Nanobody design against ribosome-binding factor A

The target is ribosome-binding factor A from Clostridium kluyveri, a bacterial protein that helps the small ribosomal subunit mature. The site spans an N-terminal helix, the loop and strand that follow it, a second loop and a helix near the C-terminus.

Target sequence: MTNYRSGRINEEMKREISNIIRNDMKDPRLSAMVSVTKVDVTKDQKYAKVFVSIYGEDKSKDDTFQVLKSSESFIRREVGHRVKLRNTPEIIIEMDNTIEYGMHINELLHKIKENEKHDNE

Starting nanobody sequence: ELQLVESGGGLVQAGGSLTVSCAASGFTISSYDVGWSRQAPGKERELVAAITRGGGTFYADTVKGRFTISRDNAKNTLYLQMNSLKPEDTAMYYCAKLDLLAHDPKVYWGQGTQVTVSG

Structure prediction before any mutation:
């Protein structure tokens, strides 16, 4: 059962972990397209489950997941600098296996709010 | 200010080749996932090719082996080389910035360039 404060922490963690993956991870094996779909911080804040969707060729997906998995400690350290929690949770990267979010990039793109310049000021 | 300006579209015969270009400004294309989508009249927009900031490429099955995505980081320009074109490739082609790891995931599209394959 998730309370209101847990929802805000989950969204802030999702935001910052996405930024860390985008900006601070330079491993060339991180070659597939990645989206962080959900972050689930446990009630005691000991763990943050980070669900990712990865799209690409099988080798690129495998390489990308392995880089993310091997980088859990690095991500935790960076989170500790960016998110003000009493204790920084341990990061657990998990594959998001839901068909609606993780398996087809076109389906993901249809669900994202578009920001088309010619239709929006 | 983010701008994506496509060019290079036109009329081409089936079996022919065409390169479309996208000049990007307001962001560095090598720092983001970027790609090409297309939309034929009455159909959904579909992503046909992408190149990730890590250099990986992706192609829709319908274009694999025929289309090649590339970028020129010095010119901040994205390209799509289209070979062995078919009438089914007729569509408006849009350059895309795929900001899937942003604070809120976003997709930015340009105005598009029309590709028409006859015959």
């Amino acid at each position: 059962m998730t309370n209101y404060r847990s929802g805000r922490i989950n969204e802030e963690m999702k935001r910052e972990i996405s930024n860390i993956i985008r900006n601070d991870m330079k491993d060339p094996r991180l070659s597939a397209m990645v989206s962080v779909t959900k972050v689930d911080v446990t009630k005691d804040q000991k763990y943050a489950k980070v669900f990712v969707s990865i799209y690409g060729e099988d080798k690129s997906k495998d390489d990308t997941f392995q880089v993310l998995k091997s980088s859990e400690s690095f991500i935790r350290r960076e989170v500790g600098h960016r998110v003000k929690l009493r204790n920084t949770p341990e990061i657990i990267i998990e594959m998001d296996n839901t068909i609606e979010y993780g398996m087809h990039i076109n389906e993901l793109l249809h669900k994202i709010k578009e920001n088309e310049k010619h239709d929006n000021e | 200010e983010l701008q994506l300006v496509e060019s290079g579209g036109g009329l081409v015969q089936a079996g022919g080749s065409l390169t479309v270009s996208c000049a990007a400004s307001g962001f560095t294309i090598s720092s983001y996932d970027v790609g090409w989508s297309r939309q034929a009249p009455g159909k959904e927009r579909e992503l046909v090719a992408a190149i990730t900031r890590g250099g990986g490429t992706f192609y829709a099955d319908t274009v694999k082996g025929r289309f090649t995505i590339s970028r020129d980081n010095a010119k901040n320009t994205l390209y799509l080389q289209m070979n062995s074109l078919k009438p089914e490739d007729t569509a408006m082609y849009y350059c895309a910035k795929l900001d899937l790891l942003a604070h809120d995931p976003k997709v930015y599209w340009g105005q598009g360039t029309q590709v028409t394959v006859s015959g």

All structures here are computed models, and the binding outcomes are predictions drawn from them, not measurements. Residues are numbered sequentially along each chain, without an antibody numbering scheme. Substitutions are always in the binder, and each candidate is built on the best design so far.

The first candidate is L100K, at a CDR3 leucine that rests against target M33 and L108. Relative to the starting design, L100K makes the predicted interaction weaker, and it is dropped. No reliable pose emerges, plausibly because a charged amine is costly to place among nonpolar side chains.

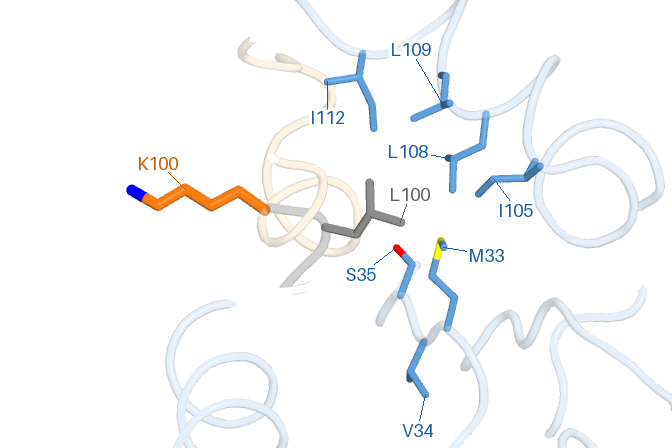
L100K overlaid on the earlier pose near target M33, I105 and L108, with the old side chain gray, the new one orange and target residues blue. Here and below, any dashes link polar atoms that lie close in one sampled model; the text goes by what most predictions agree on, which may be fewer bonds.

P105Y replaces a CDR3 proline that touches target I112. In summary, P105Y is a predicted setback, so proline stays. The binder's placement becomes uncertain; tyrosine may be too large here, or the loop may need proline's rigidity.

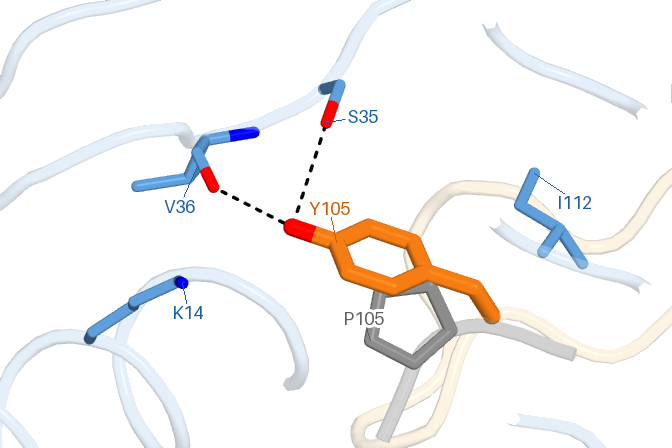
P105Y with target K14, S35, V36 and I112.

T52S removes a methyl group from a CDR2 threonine that hydrogen-bonds to the backbone of target S31. With T52S included, the binder is expected to outbind the starting design by a wide margin, and the substitution is carried forward. Serine keeps the hydrogen bond and settles against target A32 and M33. The pose shifts, and binder G56 and T57 gain backbone-to-backbone hydrogen bonds with target S31 and E57, respectively. Losing the methyl probably lets CDR2 seat more closely, outweighing a new approach between the like charges of binder R45 and target K113.

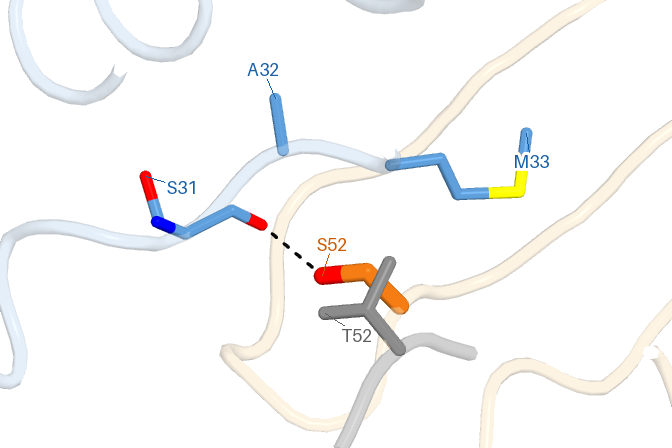
T52S with target S31, A32 and M33.

S52V/D99K/A102Y changes that serine along with two CDR3 residues: D99, which forms a salt bridge with target R22, and A102, which grazes it. After these substitutions, the binder is predicted to bind far more loosely, and none is kept. The model finds no dependable pose. Valine cannot make serine's side-chain hydrogen bond and lysine would face a like charge, but the blame cannot be divided.

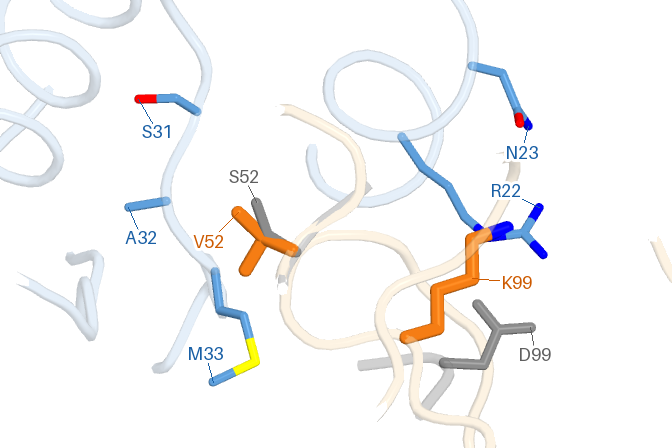
S52V and D99K overlaid on the earlier pose near target R22, S31, A32 and M33.

D33I/G54H alters binder D33 in CDR1, which lies against target M33, and G54 in CDR2, which brushes target L30 and S31. Relative to the best design so far, the pair makes the modelled interaction much weaker and is discarded. The complex is left poorly defined. Histidine may crowd a turn suited to glycine, or branched isoleucine may fit badly where aspartate sat.

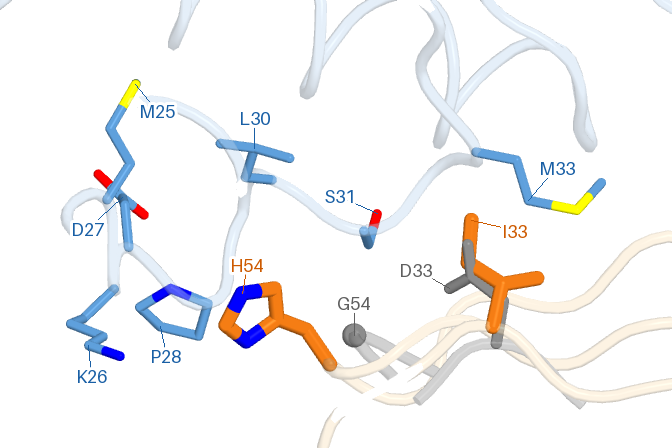
D33I and G54H with target P28, L30, S31 and M33.

L100Q returns to the CDR3 leucine, which now contacts target L108. The prediction for L100Q amounts to a large setback, and leucine stays. There is no trustworthy pose to inspect. Since neutral glutamine fails as well as lysine, the likely problem is polarity in general, beyond charge alone.

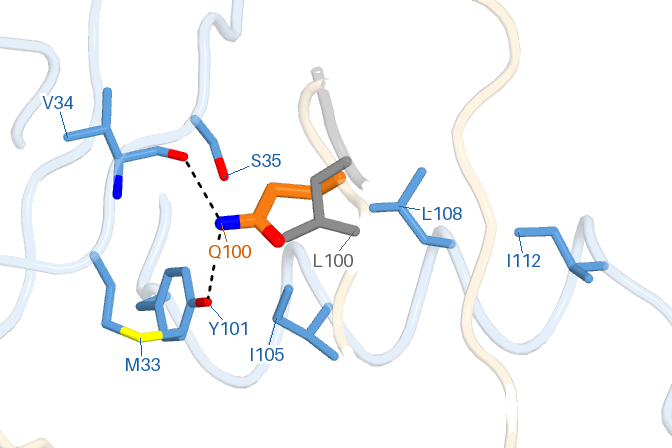
L100Q with target M33, I105, L108 and I112.

Y32W/H103F changes Y32 in CDR1, which just reaches target R22, and H103 in CDR3, which lies against target R15. With this pair included, the binder is predicted to outbind the best design so far, and both are carried forward. W32 makes fuller contact with R22, while F103 lies along target E11 and R15. Elsewhere, binder E44 gains a hydrogen bond to target H110, and binder L100 meets target M33 and Y55. The larger rings may cover more of the helix's long side chains, though neither can be credited alone.

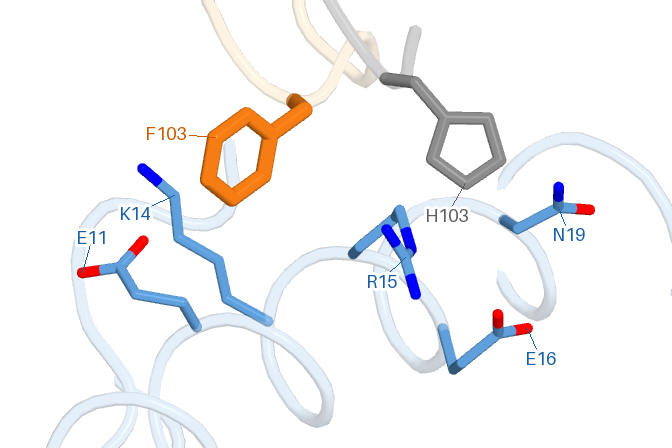
H103F with target E11, K14 and R15.

V107D replaces a CDR3 valine that sits against target I112. After V107D, the binder is expected to bind much more loosely, so valine is retained. The model cannot place the binder with confidence, probably because a carboxylate beside isoleucine would lose water without gaining a polar partner.

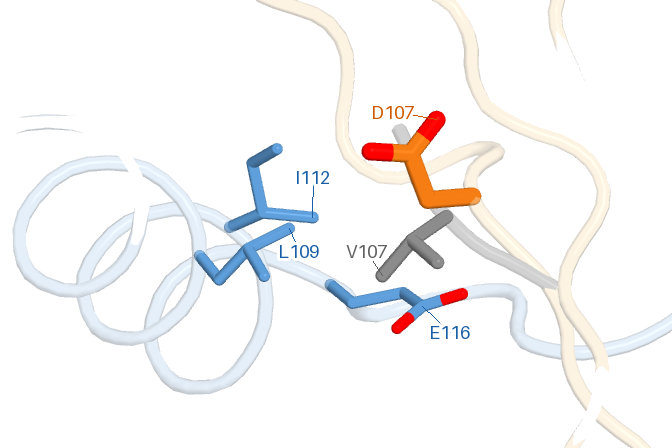
V107D overlaid on the earlier pose near target L109, I112 and E116.

S52T/F103H restores two starting residues, where S52 contacts target S31, A32 and M33 and F103 contacts target E11 and R15. Overall, the pair is a large computed setback and is not adopted. T52 still bonds to S31, H103 bonds to E11, and binder K64 gains a salt bridge with target E57. However, the backbone hydrogen bonds of binder G56 and T57 disappear, as does the contact of L100 with target Y55. The new polar contacts apparently do not make up for a less well seated CDR2.

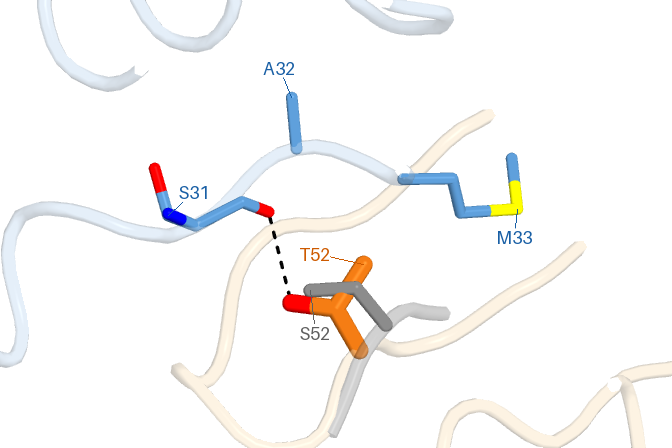
S52T with target S31, A32 and M33.

L100W enlarges the leucine that at this stage touches target M33 and Y55. As long as L100W is included, the binder is predicted to fall far short of the best design so far, so it is dropped. Tryptophan reaches target M33, L109 and I112, but binder F58 loses target M33 and binder L101 loses target S35. The ring seems to displace its neighbours. Together with lysine and glutamine, this suggests a position that needs both nonpolar character and moderate size.

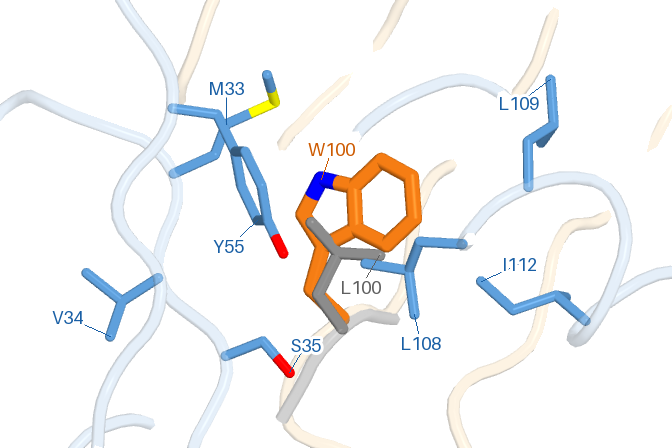
L100W with target M33, Y55, L109 and I112.

T57Y/V107R changes T57 in CDR2, which hydrogen-bonds to target E57 through backbone and side chain, and the valine beside target I112. After this pair, the modelled binding is far looser, and both are set aside. No clear pose results. Arginine would put charge against I112, as aspartate did, although losing threonine's hydrogen bond could also matter.

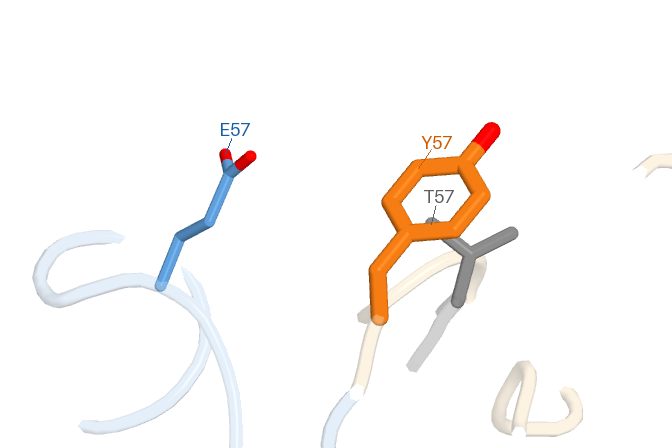
T57Y with target E57.

I29V/W32Y/D104P alters W32, which rests on target R22, plus I29 in CDR1 and D104 in CDR3, neither in steady contact with the target. Relative to the best design so far, the trio makes the predicted interaction stronger and is carried forward. V29 and Y32 make no lasting contact, and P104 only skims target D119. Binder E44 loses its bond to target H110, and L100 loses target M33 and Y55. The contacts do not explain the gain. Proline might stiffen CDR3 in a useful shape, but its effect is not isolated.

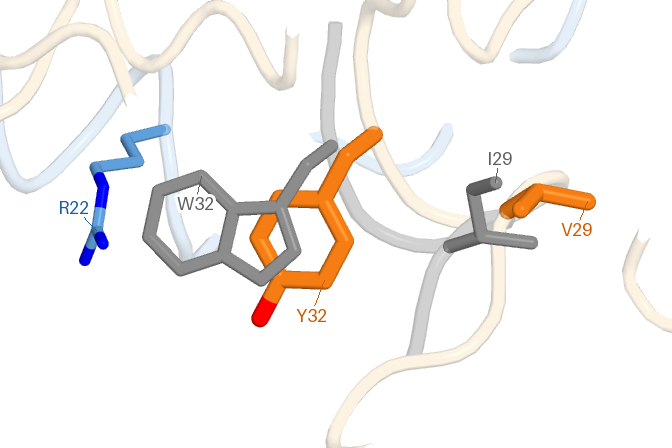
I29V and W32Y with target R22.

S52T/F103H is now applied to this new background, where S52 keeps the same partners and F103 lies against target K14 and R15. The verdict on the pair is a predicted setback, so S52 and F103 remain. T52 keeps serine's contacts and also leans on target S31, while H103 touches the same residues as phenylalanine. Such similar contacts leave the loss unexplained, though its direction matches the earlier reversal.

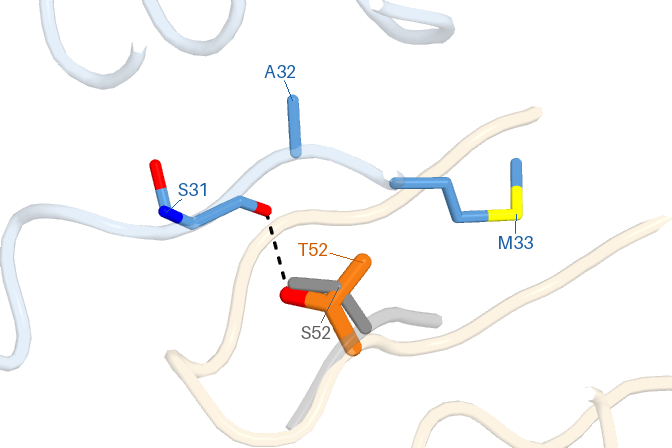
S52T on the updated design, with target S31, A32 and M33.

D33M/A50W/R53W changes binder D33 and A50, both against target M33, and R53 in CDR2, which hydrogen-bonds to the backbone of target I21 and R22. With these included, the binder is expected to underperform the best design so far by a large margin, and they are discarded. Its position on the target is unresolved. Tryptophan probably cannot reproduce arginine's hydrogen bonds, and it may also overfill the space alanine occupied.

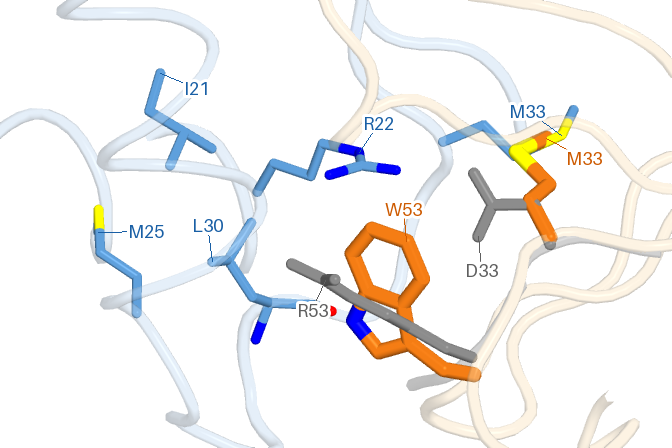
D33M and R53W overlaid on the earlier pose near target I21, R22 and M33.

G55P/L101Q replaces a CDR2 glycine in light contact with target S31 and a CDR3 leucine nestled among target S18, I21, R22 and V34. After this pair, the binder is predicted to hold the target much more loosely, and neither is kept. No convincing pose is found. Glutamine may be too polar for the space between helix and strand, and proline may distort the CDR2 turn.

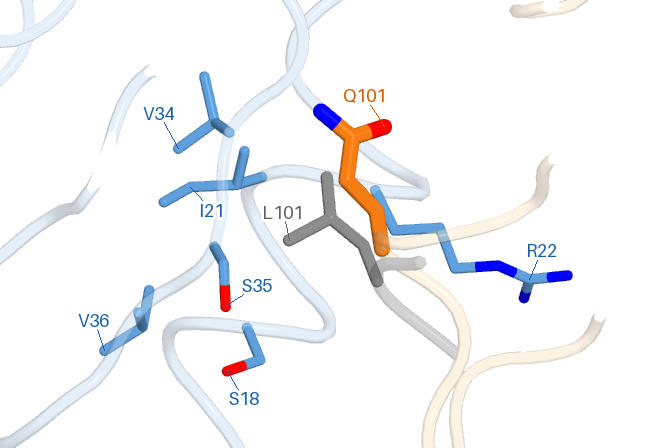
L101Q with target S18, I21, R22 and V34.

G56Q adds a side chain to the CDR2 glycine whose backbone bonds to that of target S31. Relative to the best design so far, G56Q weakens the computed interaction, and glycine stays. Glutamine touches target S31 and S60, but the backbone bond is gone, along with the one between binder T57 and target E57. A side chain here appears to disturb the close approach of the backbones.

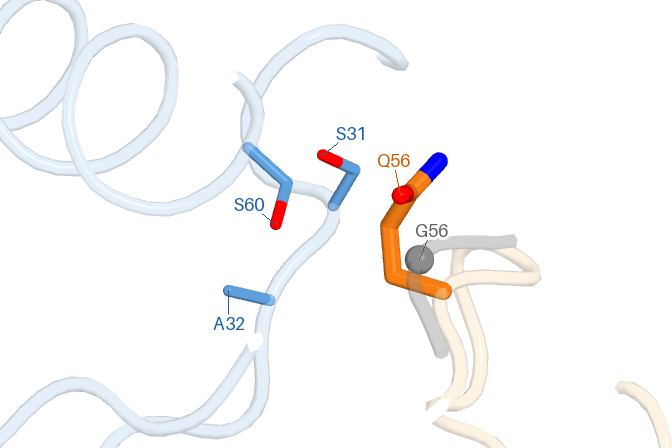
G56Q with target S31, A32 and S60.

S52T/L101G/F103H combines the reversals beside target S31 and R15 with removal of the leucine side chain that meets target S18, I21, R22 and V34. In sum, the combination is a large predicted setback and is dropped. Unlike the reversals alone, it gives no reliable pose. That difference points to L101G, which probably leaves a cavity and loosens CDR3.

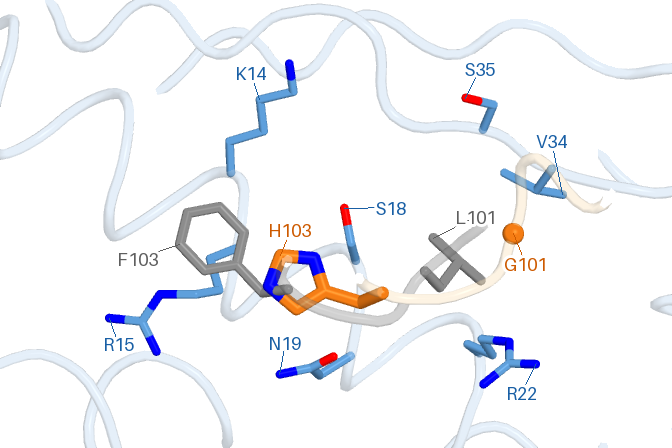
L101G and F103H with target K14, R15, S18, R22 and V34.

F103Y adds a hydroxyl to the ring lying against target K14 and R15. With F103Y included, the binder is expected to track the best design so far closely, and phenylalanine is retained. Tyrosine preserves those contacts and adds a hydrogen bond to target E11, which may do little more than replace bonds to water.

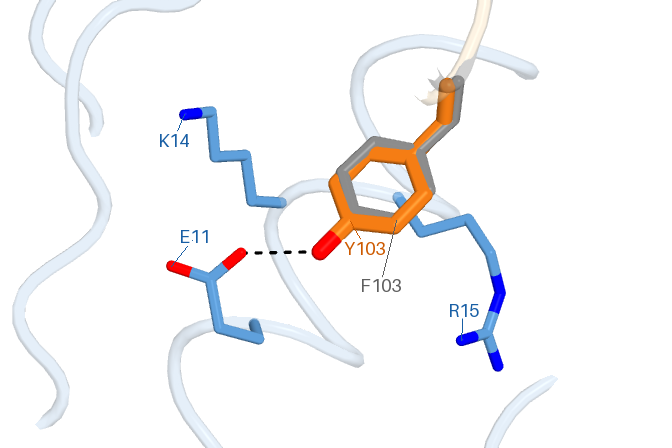
F103Y with target E11, K14 and R15.

A102L enlarges the CDR3 alanine that grazes target R22. After A102L, the binder is predicted to bind about as before, so alanine stays. Leucine also makes only glancing contact with R22, suggesting that its extra carbons lie mostly outside the interface.

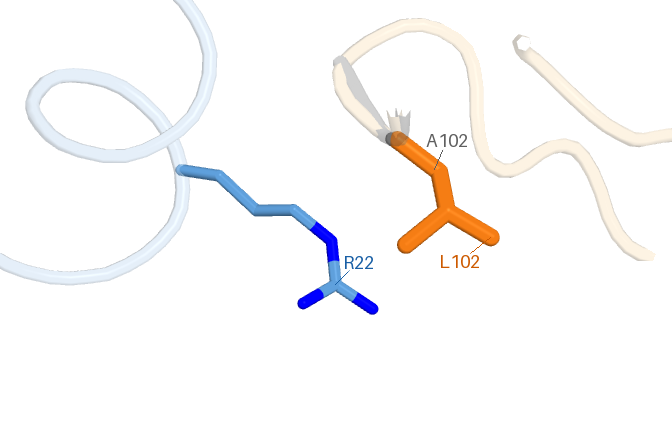
A102L with target R22.

The best design overall carries I29V/T52S/H103F/D104P. It is predicted to bind far better than the starting nanobody, and its interface is modelled with confidence.

Final sequence: ELQLVESGGGLVQAGGSLTVSCAASGFTVSSYDVGWSRQAPGKERELVAAISRGGGTFYADTVKGRFTISRDNAKNTLYLQMNSLKPEDTAMYYCAKLDLLAFPPKVYWGQGTQVTVSG

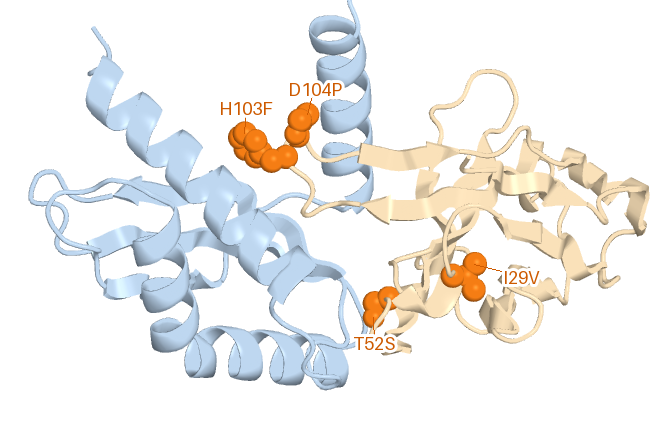
The whole final complex, with the target pale blue, the binder pale orange and the side chains that differ from the start as orange spheres.

The predictions favor a compact CDR2 that can hydrogen-bond to the target's backbone. Serine at binder position 52 is the clearest preference, since T52S alone gives a large computed gain. G56 and T57 pair with the backbones of target S31 and E57, and glutamine at 56 disrupts this. Binder R53 bonds to the backbone of target I21 and R22, D99 forms a salt bridge with R22, and D33, A50 and F58 surround target M33. These are sensible to keep, although none is tested alone.

In CDR3, the predictions favor moderately sized nonpolar side chains: L100 against target L108, L101 beside target I21 and V34, and P105 and V107 against target I112. Binder position 103 suits phenylalanine or tyrosine along target K14 and R15, while 102 accepts alanine or leucine. V29 and P104 are supported only as part of a group. The things to avoid are charged or polar groups at the nonpolar CDR3 contacts, large rings at binder positions 100 and 105, and added bulk where CDR2 meets the target's backbone.